# A nanobody against a PVC-group cyclase, variant by variant

A lysine projects from a helix of the target, a cyclase from the PVC group of bacteria, bringing a positive charge to a patch rich in leucine, methionine and proline. The binder is a nanobody, numbered sequentially along its chain. Every structure and outcome here is computed, and none rests on a binding experiment.

Target sequence: MPHLLVHHKVKDFPTWKAGYDDHKHARDAAGLKELHLLQGAEDPNDVVLLFAAEDLGKMREFLGSDDLKDTMARLGVVPPPLLVELA

Starting nanobody: QVQLQESGGGLVQAGGSLKLSCTASGLKFSNYNTGWFRQIARKKREFVASISWFDDSTNYLDSVKGRFIISRDDAKNTLYLQMNSLKPEDTAVYYCAAQPPWYPPFSPETALYWGQGTQVTVSS

Predicted structure:
Amino acid sequence: MPHLLVHHKVKDFPTWKAGYDDHKHARDAAGLKELHLLQGAEDPNDVVLLFAAEDLGKMREFLGSDDLKDTMARLGVVPPPLLVELA
Amino acid sequence: QVQLQESGGGLVQAGGSLKLSCTASGLKFSNYNTGWFRQIARKKREFVASISWFDDSTNYLDSVKGRFIISRDDAKNTLYLQMNSLKPEDTAVYYCAAQPPWYPPFSPETALYWGQGTQVTVSS
């Protein structure tokens, strides 16, 4: 099953987490299931996510969407986010 | 199907200007890492300029910084390279390229979509 690794820093984890949770409907529509949400041991604003990706086509459409780009910017993701499609 | 198509190359005198264009179908440039690369004869393709998918920040090869300007028109889904104060060493085939945001750093080795190239020749 394909997976998606996401790594980025955020300006403020509690603010980001609230918006991330509010955005779950978009991830669900893209077939992304959260397996792990982790914070850096030395920096709680350093965020790593692992998703199972049930539909590569929907995932890629979501990753290239205005919705995700605008949401990451609005929620204080520090550029650049790293998105990695995994087997 | 993704297609990128460059235009605007040609012959120009040193000190002159050209504006390259690249139109895309099958992807939205504003959501991809996009840029220009060039191939000088018998050398590997080298990075020229890029626009980041995330925040639209731009990067330039040091030797073109201040002379070249990358830009994008989202309504036309078109990427541009304004080349000013051209020098003979800018002579190359120029390629438009795009990289999906879920791929590694934007480079000649990692860019997924390429145009056909357009020749720019700068005479002294």
């Amino acid at each position: 099953m394909p997976h998606l690794l996401v790594h980025h820093k955020v300006k403020d984890f509690p603010t980001w987490k609230a918006g991330y949770d509010d955005h779950k409907h978009a991830r669900d529509a893209a077939g992304l299931k959260e397996l792990h949400l982790l914070q850096g041991a030395e920096d709680p604003n350093d965020v790593v996510l692992l998703f199972a990706a049930e539909d590569l086509g929907k995932m890629r459409e979501f990753l290239g969407s205005d919705d995700l780009k605008d949401t990451m910017a609005r929620l204080g993701v520090v550029p650049p986010p790293l998105l990695v499609e995994l087997a | 199907q993704v297609q990128l198509q460059e235009s605007g190359g040609g012959l120009v005198q040193a000190g002159g200007s050209l504006k390259l264009s690249c139109t895309a179908s099958g992807l939205k440039f504003s959501n991809y890492n996009t840029g220009w690369f060039r191939q000088i004869a018998r050398k590997k393709r080298e990075f020229v300029a890029s626009i980041s998918w995330f925040d639209d920040s731009t990067n330039y090869l040091d030797s073109v910084k201040g002379r070249f300007i990358i830009s994008r028109d989202d309504a036309k889904n078109t990427l541009y390279l304004q080349m000013n104060s051209l020098k003979p060493e800018d002579t190359a085939v120029y390629y438009c390229a795009a990289q999906p945001p879920w791929y590694p750093p934007f480079s000649p080795e990692t860019a997924l979509y390429w145009g056909q190239g357009t020749q720019v020749t700068v005479s002294s």

Initially, the binder's CDR1 makes polar contacts with target Gly64, Asp66 and Lys69. In CDR2, Trp53 and Phe54 cover the target from Lys69 to Leu83, while Trp102 in CDR3 rests on target Arg60, Leu63 and Leu83. Each variant is built from, and compared with, the best design so far: the current lead.

## S30L + N31Q + D55Y

Q: What follows from enlarging two CDR1 residues and one in CDR2?

A: The variant is computed to be unfavorable. In the current lead, Ser30 makes a backbone hydrogen bond to target Lys69, Asn31 bonds to target Gly64 and Asp66, and Asp55 touches target Pro79. The variant has no reliable placement, so the responsible replacement is unclear.

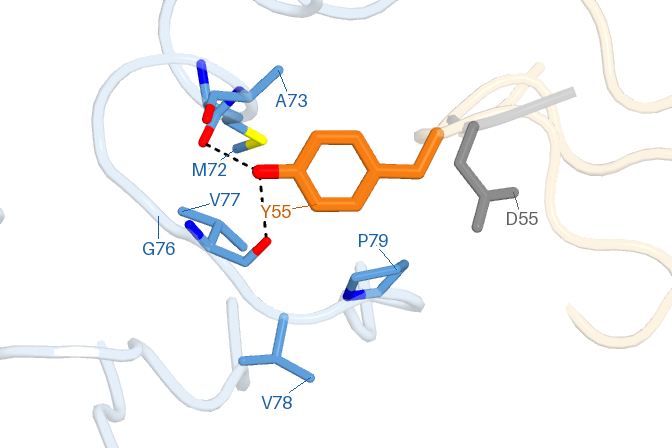
D55Y near target Met72, Ala73 and Pro79, with the old side chain gray, the new one orange and target residues blue. Here and below, any dashes link polar atoms that lie close in one sampled model; the text counts only contacts that most of the models share.

## D55F + P101I + Y103L + T110S

Q: How does a greasier position 55 fare alongside three CDR3 replacements?

A: This set is computed to be favorable and becomes the current lead. Phe55 adds target Ala73 to the Pro79 contact, and Ile101 rests against target Leu63 and Leu83, which proline only grazed. Neither Leu103 nor Ser110 makes lasting contact. Better nonpolar coverage may explain the gain, though no replacement is isolated.

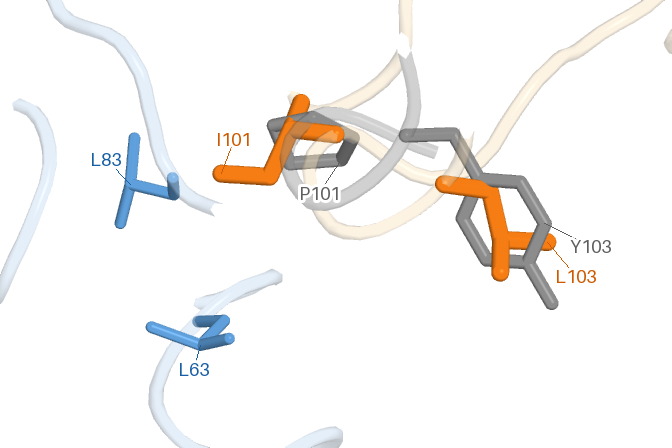
P101I and Y103L beside target Leu63 and Leu83.

## S30K + F54S + F55L + W102H

Q: What if three aromatic residues shrink while position 30 gains a charge?

A: The result is computed to be strongly unfavorable, with no dependable binding mode. In the current lead, Phe54 covers target Met72, Ala73, Val77, Pro79 and Pro81. Trp102 lies on target Arg60, Leu63 and Glu85, pairing backbones with the last. Shrinking both plausibly removes too much contact surface.

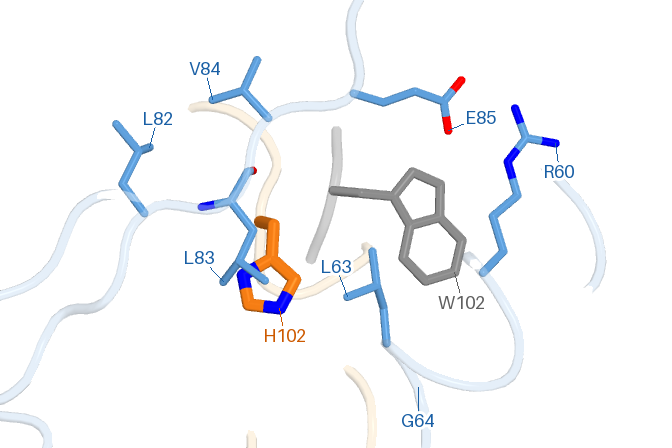
W102H, laid onto the earlier design's pose, near target Arg60, Leu63 and Glu85.

## N31T + I101Y + W102S

Q: What happens when CDR3's ring moves to position 101 and Asn31 becomes threonine?

A: Together these are computed to be highly unfavorable, and the model cannot place the binder confidently. Serine cannot match tryptophan's broad face, and threonine may not reproduce Asn31's bonds to target Gly64 and Asp66. Either could matter, as could Tyr101.

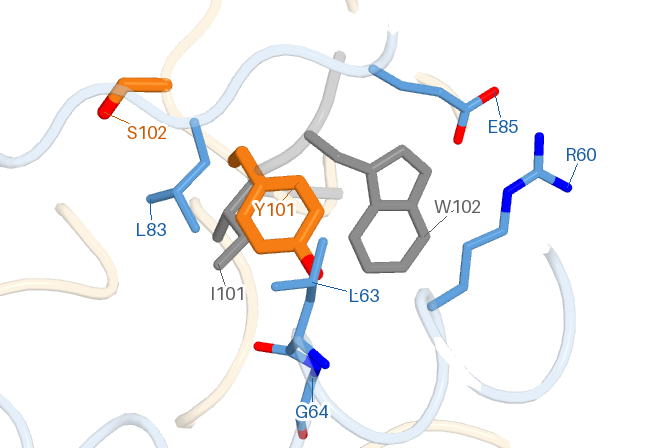
W102S and I101Y, laid onto the earlier design's pose, near target Arg60, Leu63, Leu83 and Glu85.

## F55L

Q: How does leucine compare with phenylalanine at this CDR2 position?

A: Leucine is computed to be strongly favorable and is carried forward. It keeps target Pro79 but gives up Ala73. Binder Pro104 and Pro105 now reach target Val84 and Leu82, respectively, while Lys28 and Asn31 lose their polar links to target Asp66 and Gly64. The gain may come from CDR3 settling against the strand, since the local contacts do not explain it.

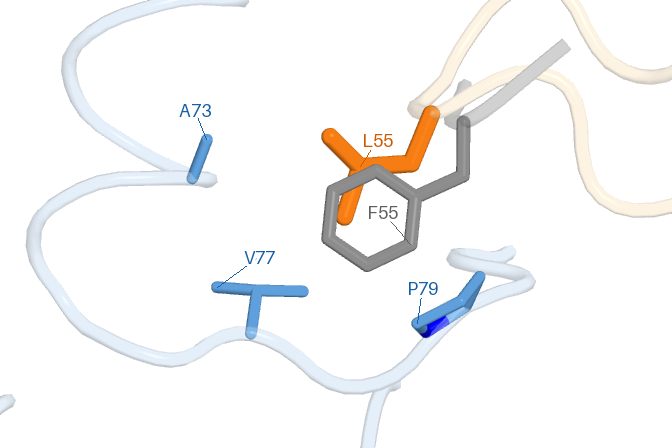
F55L beside target Ala73, Val77 and Pro79.

## L55F + I101V + L103F

Q: What does restoring Phe55 do alongside two CDR3 replacements?

A: The combination is computed to be very unfavorable and yields no trustworthy pose. It reverses the preceding gain, trims Ile101 where it meets target Leu63 and Leu83, and enlarges the marginal Leu103. These effects cannot be separated.

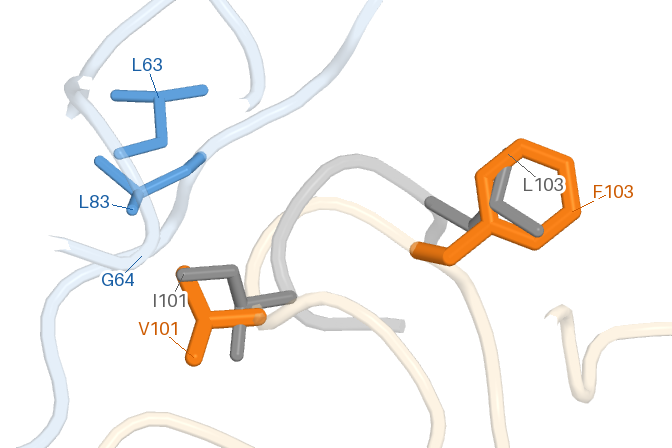
I101V and L103F near target Leu63 and Leu83.

## F54W

Q: What does a larger ring do at position 54?

A: Tryptophan is computed to be markedly unfavorable. It touches the same target residues as phenylalanine, from Met72 to Pro81. Binder Trp53 and Trp102 gain contacts, but Pro104 and Pro105 leave the target strand. The extra bulk may change how the whole binder sits.

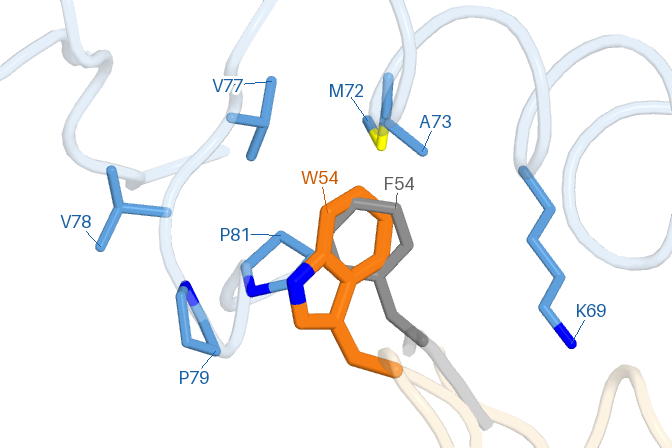
F54W among target Met72, Ala73, Val77, Pro79 and Pro81.

## S30D + L55W + P105G

Q: How do an acid in CDR1, tryptophan in CDR2 and glycine in CDR3 combine?

A: They are computed to be strongly unfavorable, leaving the binder's position uncertain. Glycine removes the proline ring that meets target Leu82 and may loosen the loop. Asp30 near target Asp66, or Trp55 beside target Pro79, could also contribute.

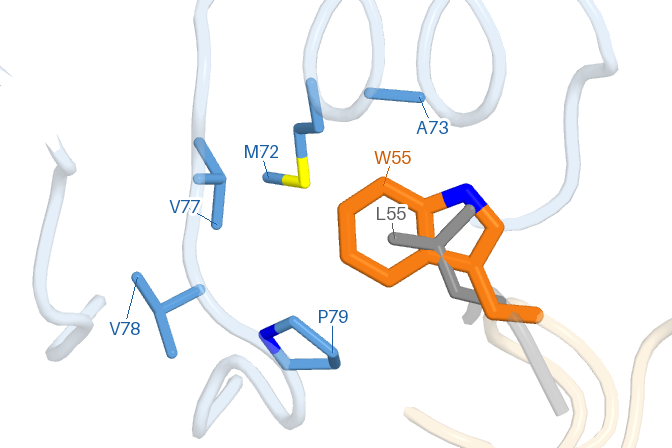
L55W near target Met72, Ala73, Val77 and Pro79.

## N31G + Y32F + L55F

Q: What does Phe55 do when paired with two trimmed CDR1 side chains?

A: This variant is computed to be strongly favorable and becomes the current lead. The binder shifts, and Phe55 covers target Met72, Ala73, Val77, Pro79 and Pro81, formerly Phe54's patch. Phe54 now sits on target Leu68, Lys69, Met72, Pro81 and Leu83. Trp53 leaves target Pro81 and Leu83, lies on Gly64, and hydrogen-bonds to Leu63 and Lys69.

Gly31 gives up asparagine's bond to target Lys69 and merely brushes Gly64, while position 32 stays out of steady contact. Glycine may make room for the shift, which would explain why Phe55 suits this setting, but the three replacements share the credit.

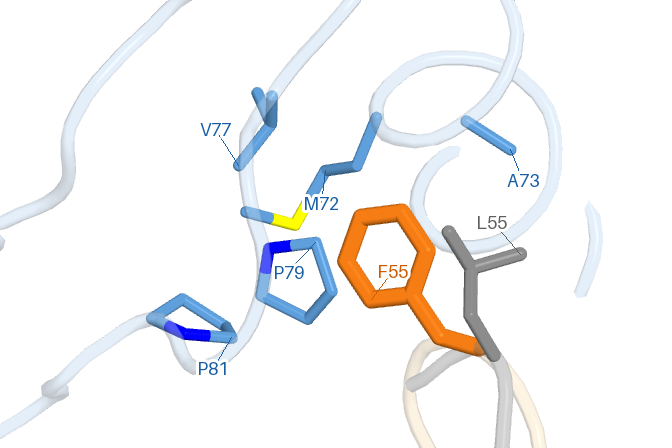
L55F against target Met72, Ala73, Val77, Pro79 and Pro81.

## S30D + G31V + I101L

Q: What comes of an acid at 30, valine at 31 and leucine at 101?

A: The trio is computed to be very unfavorable, and no clear pose emerges. Ser30 and Gly31 lie by target Gly64, where valine could crowd the helix. Asp30's charge or the reshaped contact with target Leu63 might also matter.

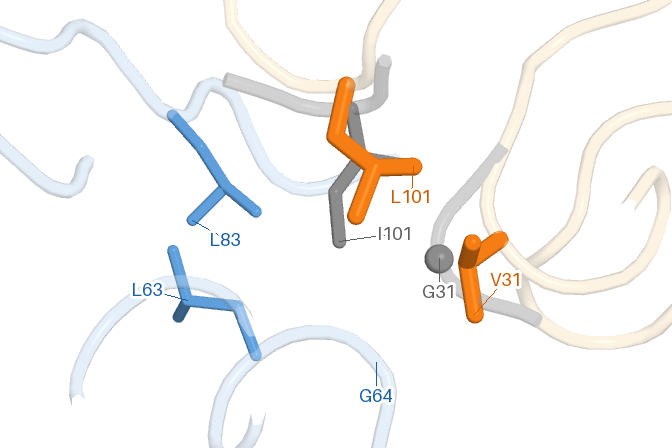
I101L and G31V near target Leu63, Gly64 and Leu83.

## G31T

Q: What does threonine alone do at position 31?

A: It is computed to be strongly unfavorable. Thr31 presses on target Gly64, while Trp53 loses that contact and its bond to the target Leu63 backbone. Phe54 slides from target Leu68 toward Val77 and Pro79, and binder Arg72 approaches the like-charged target Lys69. A side chain here seems to displace CDR2.

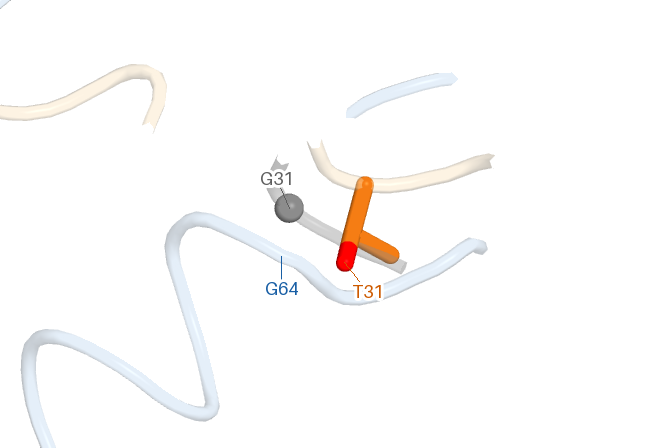
G31T beside target Gly64.

## I101M + W102Y + L103F

Q: How do three neighboring CDR3 replacements of similar chemistry fare?

A: They are computed to be highly unfavorable. Met101 still meets target Leu63, and Phe103 only skims target Leu83. Tyr102 keeps the backbone pairing with target Glu85, bonds to Arg60, and trades Leu63 for Leu83 and Val84. Binder Arg72 again nears target Lys69, but the contacts do not clearly explain so large a loss.

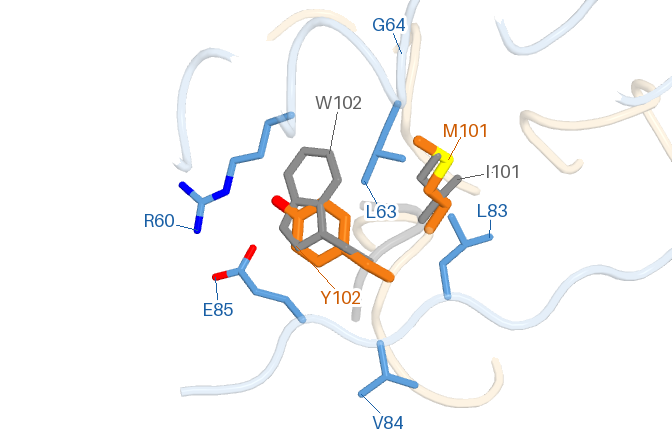
W102Y and I101M near target Arg60, Leu63, Leu83 and Glu85.

## F54S

Q: What happens with a small polar residue at position 54?

A: Serine is computed to be very unfavorable, with no credible pose. Phe54 lies between the target helix (Leu68, Lys69, Met72) and target Pro81 and Leu83. Serine presumably leaves this largely nonpolar space unfilled.

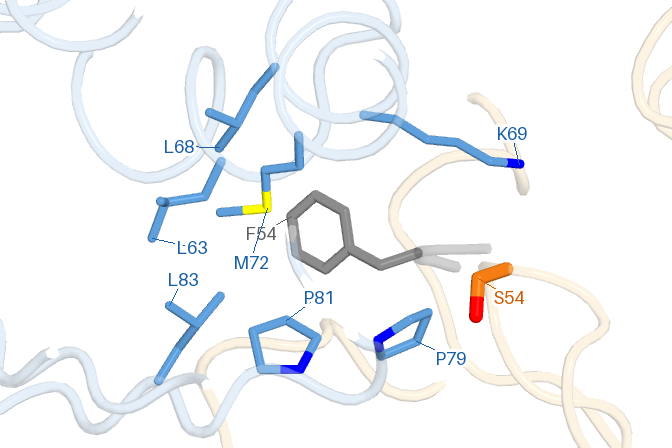
F54S near target Leu68, Lys69, Met72, Pro81 and Leu83.

## S30N + F54W + I101Y

Q: How does the current lead respond to a larger residue in each CDR?

A: The outcome is computed to be markedly unfavorable. Asn30 gains a bond to target Asp66, Trp54 adds target Leu63, and Tyr101 retains it. However, Trp102 loses target Leu63 and its backbone pairing with Glu85, and binder Asp74 nears target Asp66. Added bulk may push CDR3 out of place.

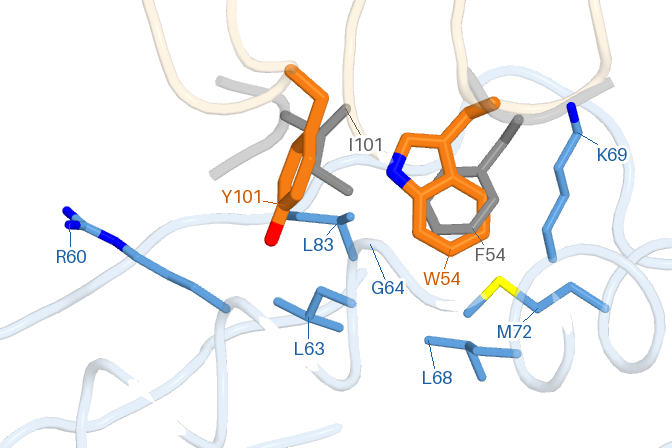
F54W and I101Y near target Leu63, Leu68, Met72 and Leu83.

## G31S + F55R + D56G + I101V

Q: What if CDR2 turns more positive while positions 31 and 101 also change?

A: This set is computed to be strongly unfavorable. Arg55 keeps only Pro79 from its target patch and approaches target Lys11, a like charge. Gly56 loses aspartate's salt bridge to target Lys69. Although Ser31 bonds to target Gly64 and Val101 adds target Leu83, the pose shifts and Trp53 loses both hydrogen bonds. Mismatched CDR2 chemistry is a likely contributor.

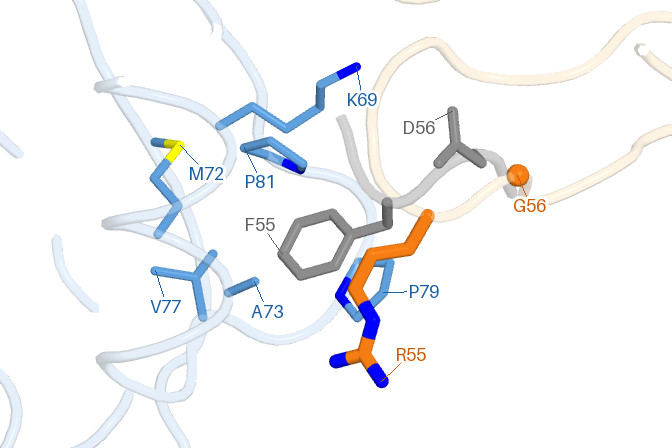
F55R and D56G near target Lys69, Met72 and Pro79.

## F55D + D56G + I101P

Q: What follows from restoring the original Asp55 and Pro101 with glycine at 56?

A: The variant is computed to be very unfavorable. Asp55 hardly reaches target Pro79, the salt bridge disappears, and Pro101 meets target Leu83 instead of Leu63. The binder shifts, returning Trp53 to target Pro81 and Leu83. An acid seems ill suited to the nonpolar patch, though it is not tested alone.

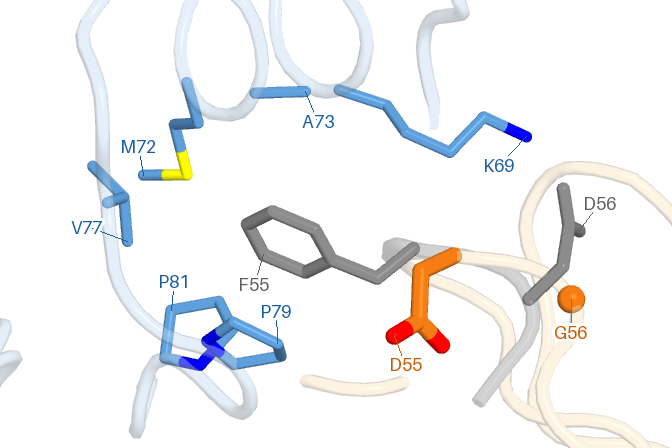
F55D and D56G near target Lys69, Met72 and Pro79.

## What this target wants

The best design comes from the N31G + Y32F + L55F variant. Relative to the start, it carries N31G + Y32F + D55F + P101I + Y103L + T110S and is computed to be far more favorable, with a confidently modelled interface.

Final nanobody: QVQLQESGGGLVQAGGSLKLSCTASGLKFSGFNTGWFRQIARKKREFVASISWFFDSTNYLDSVKGRFIISRDDAKNTLYLQMNSLKPEDTAVYYCAAQPIWLPPFSPESALYWGQGTQVTVSS

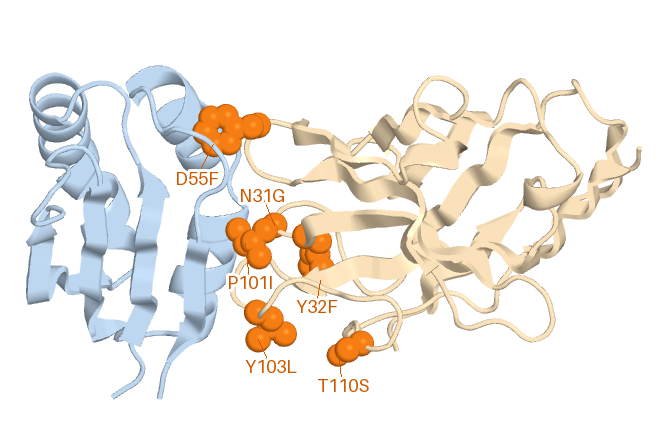
The final complex, with the target pale blue, the binder pale orange and side chains that differ from the start as orange spheres.

The predictions favor three aromatic residues in CDR2: Trp53 along target Leu63, Gly64 and Lys69, Phe54 between Leu68 and Leu83, and Phe55 across Met72 to Pro81. Binder Asp56 supplies a counter-charge for target Lys69. In CDR3, Ile101 and Trp102 cover target Leu63, and Trp102 pairs backbones with Glu85. Support for positions 56, 101 and 102 comes only from combined replacements.

Position 54 is the clearest case, since both a larger and a smaller residue are computed to be unfavorable. Position 55 depends on the pose: leucine is preferred in the earlier arrangement, while phenylalanine accompanies Gly31 in the final one. The predictions argue against bulk at 31 in that final pose, charge at 55, and new contacts that come at the expense of those made by Trp53 or Trp102.